# Nanobody variants against an MmcQ/YjbR family protein

The target was a bacterial MmcQ/YjbR family DNA-binding protein.

Target sequence: MRRDFSKTEALMTSLRALCANLPGSEEYVMVHHPAFRVGKKPFAIAGLADTREEPTLTINLGPMMQGELLDDPRFVRSPYIGRHGWVTVQAKALKKVELQRLVLDSWRRVASKKHLKERDGDGIEER

Starting nanobody, numbered sequentially along the chain: QVQLQESGGGLVQPGGSLRLSCAASGTENFSFMMGWYRQAPGKERELVASISYDGTTKYAESVEGRFTISRDNVKNTLYLQMNSLKPEDTAMYYCRDFLSLSWGQGTQVTVSS

In silico complex, binder last:
Amino acid sequence: MRRDFSKTEALMTSLRALCANLPGSEEYVMVHHPAFRVGKKPFAIAGLADTREEPTLTINLGPMMQGELLDDPRFVRSPYIGRHGWVTVQAKALKKVELQRLVLDSWRRVASKKHLKERDGDGIEER
Amino acid sequence: QVQLQESGGGLVQPGGSLRLSCAASGTENFSFMMGWYRQAPGKERELVASISYDGTTKYAESVEGRFTISRDNVKNTLYLQMNSLKPEDTAMYYCRDFLSLSWGQGTQVTVSS
Repeated sequence: MRRDFSKTEALMTSLRALCANLPGSEEYVMVHHPAFRVGKKPFAIAGLADTREEPTLTINLGPMMQGELLDDPRFVRSPYIGRHGWVTVQAKALKKVELQRLVLDSWRRVASKKHLKERDGDGIEER
Repeated sequence: QVQLQESGGGLVQPGGSLRLSCAASGTENFSFMMGWYRQAPGKERELVASISYDGTTKYAESVEGRFTISRDNVKNTLYLQMNSLKPEDTAMYYCRDFLSLSWGQGTQVTVSS
């Protein structure tokens, strides 16, 4: 039986508002999870915790930031994909501005140089 | 990737204090995790302190109680207040955004009588 992801609707509303300002971002379904990608690379995945089905955010922050964040009990190494720098956190454990920063960081890690330039404007050389 | 510029290093006597600053170039914001590293001559770079967006800090044992890391998320500025400096604190100090793969030039701190 497929899990009822309707519990993620508040998180998804926040993610949609944030991602509207992230060039190239696209909402899609990643193996039954609501998710966002840029250039076909996922950067934010909404899910439900196994216990009590609390909404979770799964993001790719890379191995260096992952290593430091895992000392914070709010963050866990994502199952299956965690060796690639992914972490999972319950949405309710994040202040609004923390959620925004984490999603932006994940997007910036996977976005193309073109998309980075589109968001940051004239102050950014191609990277 | 955020380009970072360190400043505030210098020559100071043992027991003295220095405040290092690190600024992001342009309009880019710091990532969720920022930190200070240092590298003494002949040694590997080591993490001195780190700070998350929510203000949670960690310190190397050798500097705990003497150094204070802080960040201003509005100004995109990272600080390291260094008190009770010792000769063994002599090193090049680097600001780091943990999302970045590259290092800046650093700022030299020299503690000498």

All structures and binding changes were predicted computationally, and none was checked by measurement.

## Variant 1

The edits were S31N, F32W and Y53F. Binder S31 had grazed the target, F32 had nestled among target L69, F75, E98, R101 and L102, and Y53 had rested on target V97, E98 and R101. Predicted binding was sharply reduced, and no reliable pose emerged. Tryptophan may have been too bulky for that pocket, though no edit was tested alone.

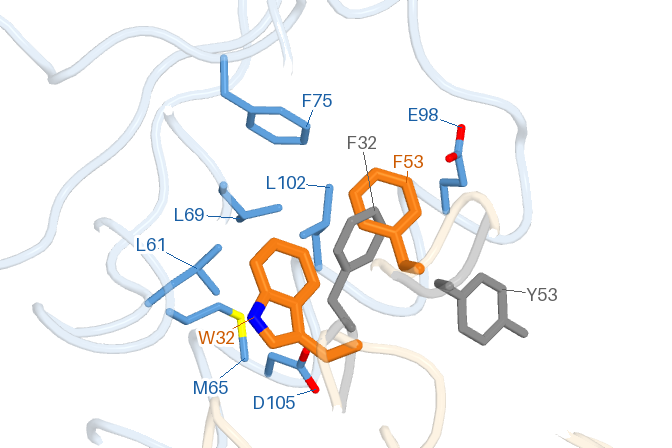
F32W and Y53F near target L69, F75 and L102, overlaid on the parent's pose, with old side chains gray, new ones orange and target residues blue. Only one of the repeated predictions is pictured each time, with dashes for its possible hydrogen bonds; a bond that most other predictions lack is treated as absent in the text.

## Variant 2

S31R, M33N and Y53V replaced the same serine and tyrosine, plus a methionine lying against target M65, E68 and L69. The variant ranked far lower and could not be placed reliably. Shorter side chains at 33 and 53 may have left greasy surface uncovered.

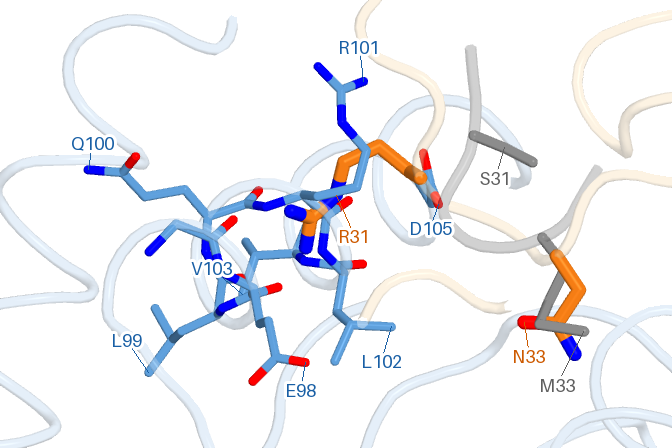
M33N and S31R overlaid on the parent's pose, with target E98, R101 and D105.

## Variant 3

F98W and S100K changed CDR3, where F98 had covered target M64, M65 and E68 and S100 had skimmed M64. Computed binding went down steeply. The pose was uncertain, leaving the cause unclear.

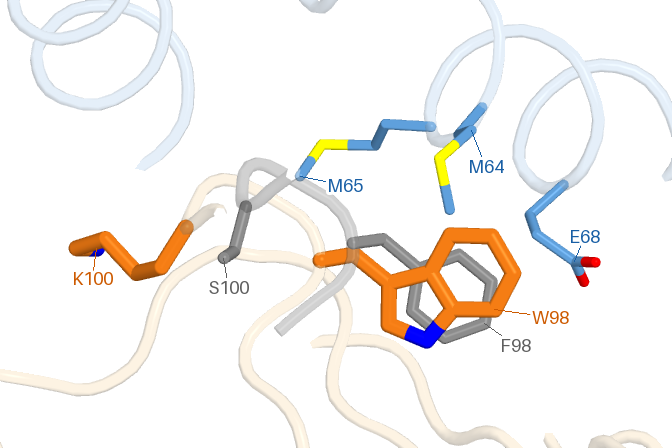
F98W and S100K beside target M64, M65 and E68.

## Variant 4

E28S and D54G removed two acids. Binder E28 had formed a salt bridge with target R108 but sat near D120; D54 had paired with target R74 but sat near D72 and E98. Predicted binding was improved, and this became the parent. Both new residues made only faint contact, so relief from charge repulsion may have outweighed the lost salt bridges.

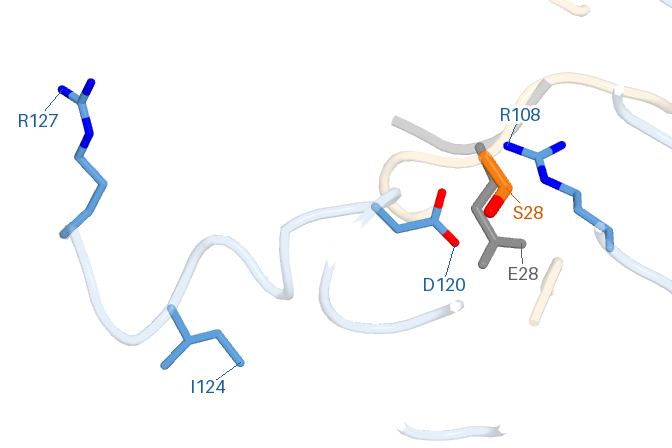
E28S with target R108 and D120.

## Variant 5

S31N, Y53S and G54T altered the tyrosine on target V97 and R101 and two residues in marginal contact. This was a much poorer predicted binder, without a dependable pose. Serine probably could not replace the ring's broad surface, although either other edit could have contributed.

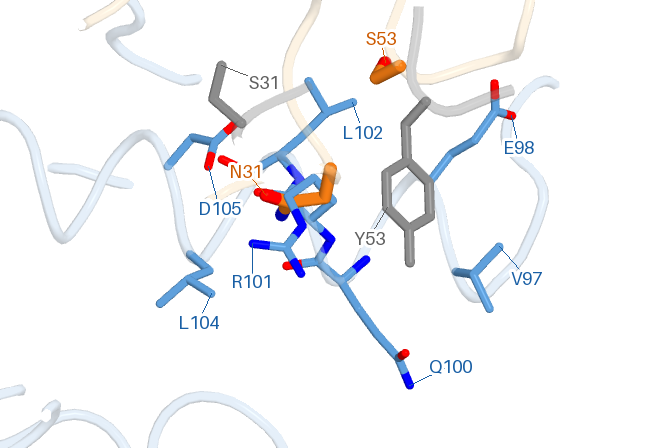
Y53S and S31N overlaid on the parent's pose, with target V97, E98 and R101.

## Variant 6

The edits were N29S, M33L and T56R. Binder N29 had leaned on target R101, M33 had met M65, E68 and L69, and T56 had brushed D72. The variant ranked higher and became the parent.

Binder S29 hydrogen-bonded to target R101, while R56 lay against target D72 and hydrogen-bonded to the D71 backbone. L33 kept target M65 and E68 but not L69, and binder S50 lost its hydrogen bond to E68. The new bonds and a positive charge beside an acidic stretch plausibly outweighed those losses.

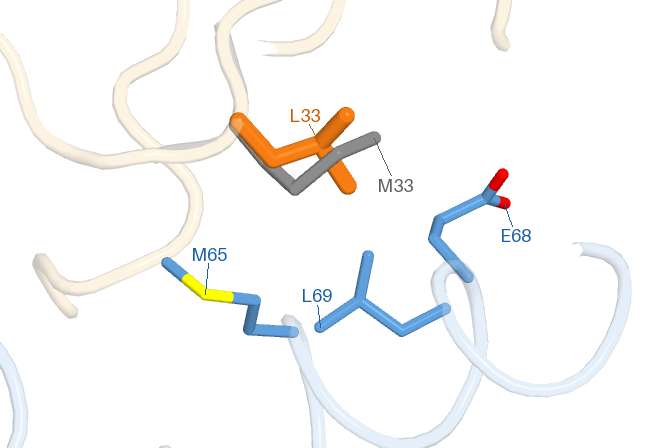
M33L against target M65, E68 and L69.

## Variant 7

L33E, G54A and L99S came next. Binder L33 had contacted target M65 and E68, G54 had skimmed K95 and E98, and L99 had spanned L61, M65, D105 and R109. The combination was expected to hurt greatly, and its placement was uncertain. It removed nonpolar cover from target M65 and probably put an acid near E68.

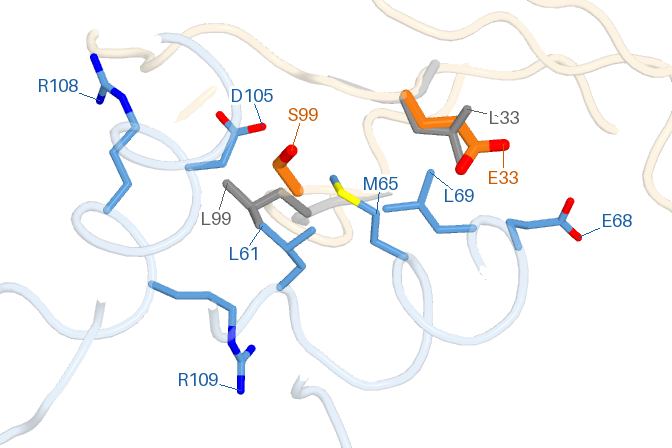
L99S and L33E overlaid on the parent's pose, with target L61, M65 and E68.

## Variant 8

S31K, F32E and K58N replaced the lightly touching serine, the pocket phenylalanine and a lysine salt-bridged to target E68 and D71. Computed binding dropped heavily, with no trustworthy pose. Burying an acid among leucines while giving up salt bridges was a likely cost.

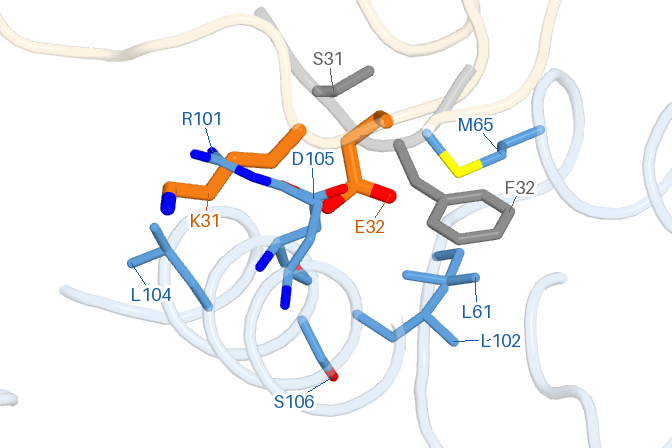
F32E and S31K overlaid on the parent's pose, with target R101, L102 and D105.

## Variant 9

F30I and S50W were paired. The backbone of binder F30 had hydrogen-bonded to target R101, and S50 had just reached E68. The pair ranked far lower and gave no settled complex. Tryptophan may have lacked room, but the contacts did not establish this.

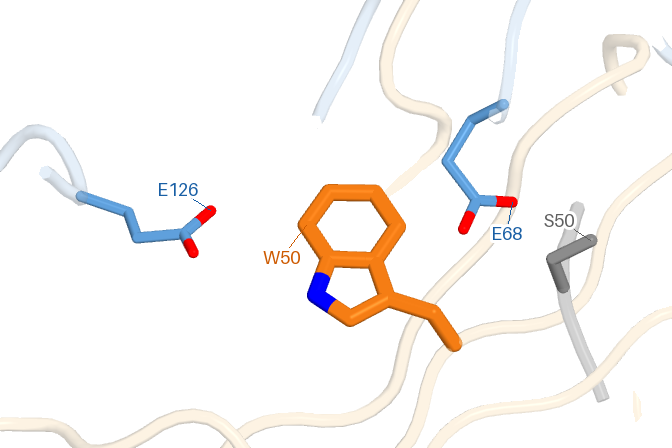
S50W with target E68 and E126.

## Variant 10

The edits were T27R, F32L and L99M. Binder T27 had hydrogen-bonded to the backbone of target D120, F32 had filled its pocket, and L99 had lain across target L61 and M65. Predicted binding fell greatly, and the pose was unresolved. Both 32 and 99 stayed hydrophobic, so shape or the threonine's bond may have mattered.

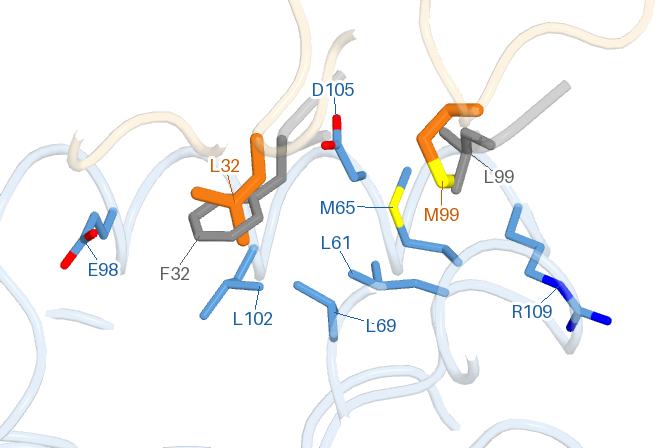
F32L and L99M with target L61, M65, L69 and L102.

## Variant 11

F32Q, S50T and F98A changed the pocket ring, the serine near target E68 and the ring on target M65 and E68. The variant ranked far below the parent and lacked a credible pose. Removing both rings probably stripped away too much hydrophobic contact.

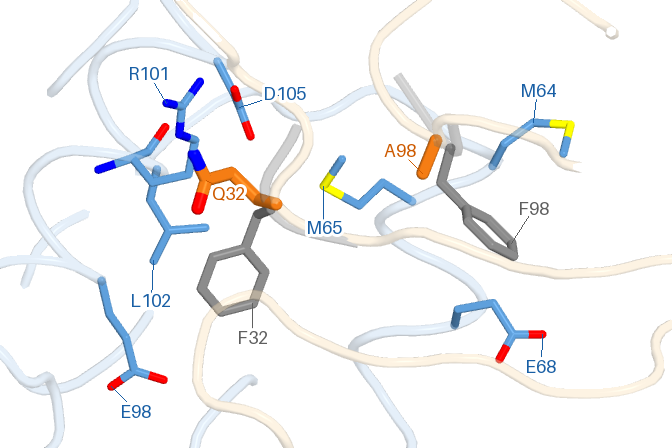
F32Q and F98A overlaid on the parent's pose, with target M65, E68 and L102.

## Variant 12

The edits were F30L, S52E and L101E. Binder F30 had held its backbone bond to target R101, whereas binder S52 and L101 had no persistent contacts. This was a better predicted binder and became the parent.

Binder E52 reached target L69 and D72 and formed a salt bridge with R74, despite nearby D72 and E98. Binder E101 settled against target M64, while L30 only grazed R101. Engaging two idle positions probably outweighed the repulsion and the lost backbone bond.

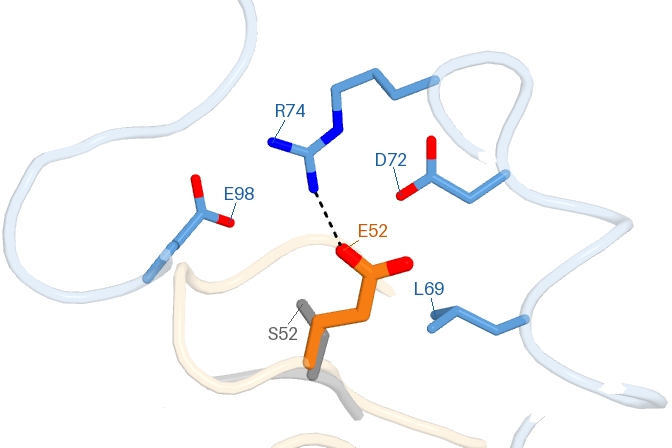
S52E among target L69, D72, R74 and E98.

## Variant 13

F32I and L33F changed the ring in the pocket and its neighbor on target M65 and E68. Computed binding went far down. Binder I32 kept target R101, L102 and D105 but lost M65, L69, F75 and E98, and binder E52 lost its packing and salt bridge. F33 gained target L69 and binder L99 gained R108, apparently too little to offset an underfilled pocket.

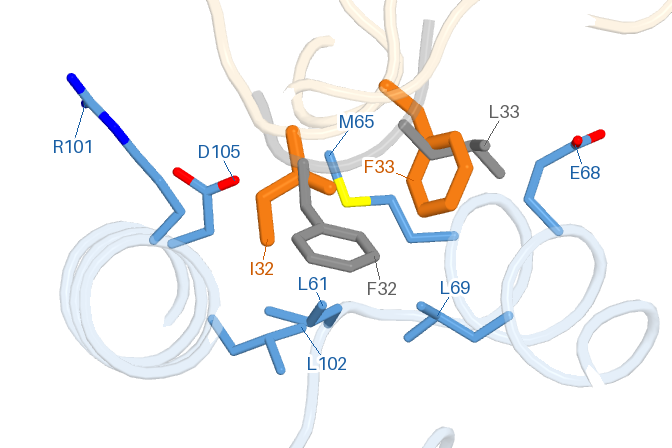
F32I and L33F with target M65, L69 and L102.

## Variant 14

F32N, Y53M and R56D replaced the pocket ring, the ring on target V97 and R101, and the arginine then salt-bridged to target D72. These edits were expected to hurt badly, and no convincing pose was found. Lost aromatic packing and an acid facing target D71 and D72 were both plausible causes.

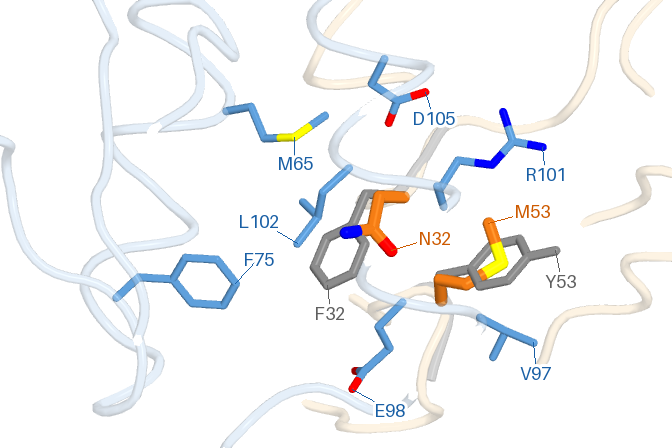
F32N and Y53M overlaid on the parent's pose, with target F75, V97 and R101.

## Variant 15

The edits were S31D, F98A and E101Y. Binder S31 had skimmed target M65, R101 and D105, F98 had covered M64, M65 and E68, and binder E101 had touched M64. The variant ranked much lower, with its placement in doubt. Alanine may have left the methionines exposed, as in variant 11.

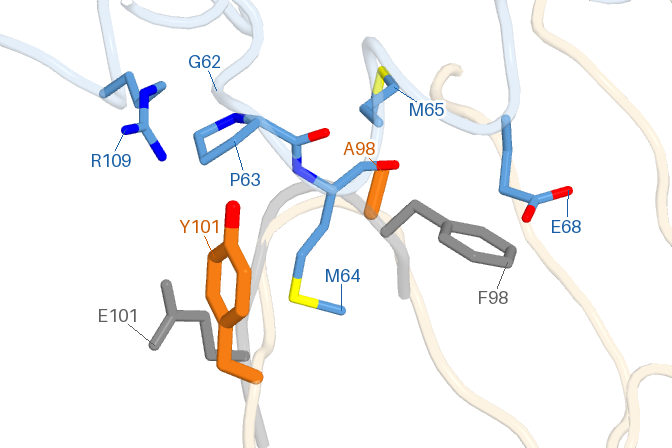
F98A and E101Y overlaid on the parent's pose, with target M64, M65 and E68.

## Variant 16

E52S, R56T and F98W undid the edits that had reached target R74, D71 and D72, and enlarged the ring on target M64, M65 and E68. Predicted binding was reduced. Binder W98 kept the same partners, but S52 and T56 made no lasting contact, pointing to lost CDR2 interactions as the likelier cause.

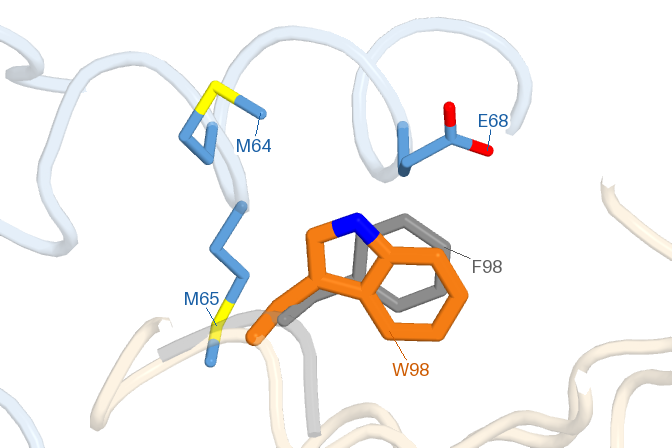
F98W against target M64, M65 and E68.

## Variant 17

F32Y, F98L and E101D altered the pocket ring, the ring on target M64, M65 and E68, and the glutamate against M64. Predicted binding was essentially unchanged, and the parent stayed.

Binder Y32 preserved the pocket contacts and added hydrogen bonds to target R74 and E98. L98 kept target M65 and E68 and bonded backbone to backbone with M65, while the backbone of binder L99 bonded to target R109. Both L98 and D101 largely let go of target M64, so gains and losses may have cancelled.

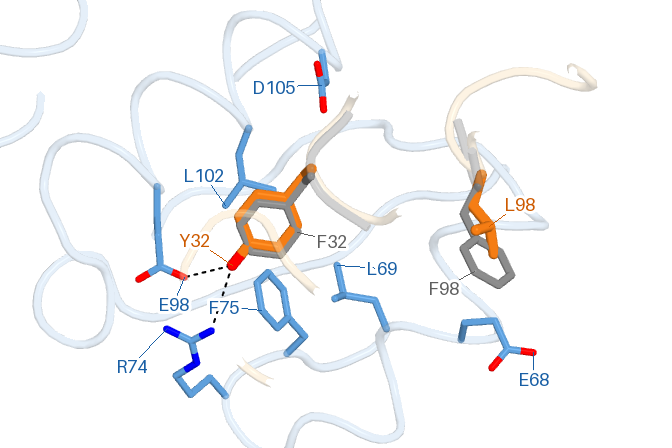
F32Y and F98L with target E68, R74, F75 and E98.

## The best design and the target's preferences

Variant 12 was the best overall, carrying E28S, N29S, F30L, M33L, S52E, D54G, T56R and L101E. It ranked far higher than the start, with a confidently predicted interface.

Final sequence: QVQLQESGGGLVQPGGSLRLSCAASGTSSLSFLMGWYRQAPGKERELVASIEYGGRTKYAESVEGRFTISRDNVKNTLYLQMNSLKPEDTAMYYCRDFLSESWGQGTQVTVSS

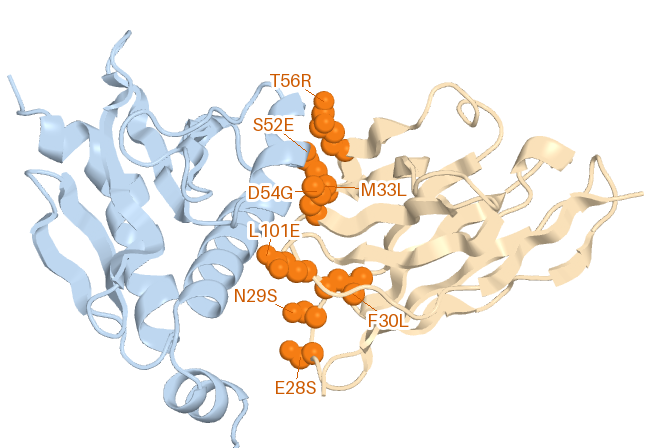
The whole final complex, with the target pale blue, the binder pale orange and side chains differing from the start as orange spheres.

Edits always came in groups, so preferences at single positions were inferences. The predictions favored phenylalanine or tyrosine at binder 32, filling the pocket lined by target M65, L69, F75 and L102, with a backbone hydrogen bond to D105. Around it they favored hydrophobic cover: L33, F98 (or possibly leucine) and L99 over target M65, and Y53 on target V97 and R101.

At the rim, they favored binder R56 and K58 facing target E68, D71 and D72, binder E52 paired with target R74, S29 bonded to target R101, and binder E101 against target M64. Small neutral residues at binder 28 and 54 were preferred to acids.

The predictions argued against tryptophan or non-aromatic residues at binder 32, polar replacements at 33, alanine at 98 and giving up the positive charges at 56 and 58. Every variant that changed binder S31 or Y53 also ranked far lower, so both appeared safest left alone.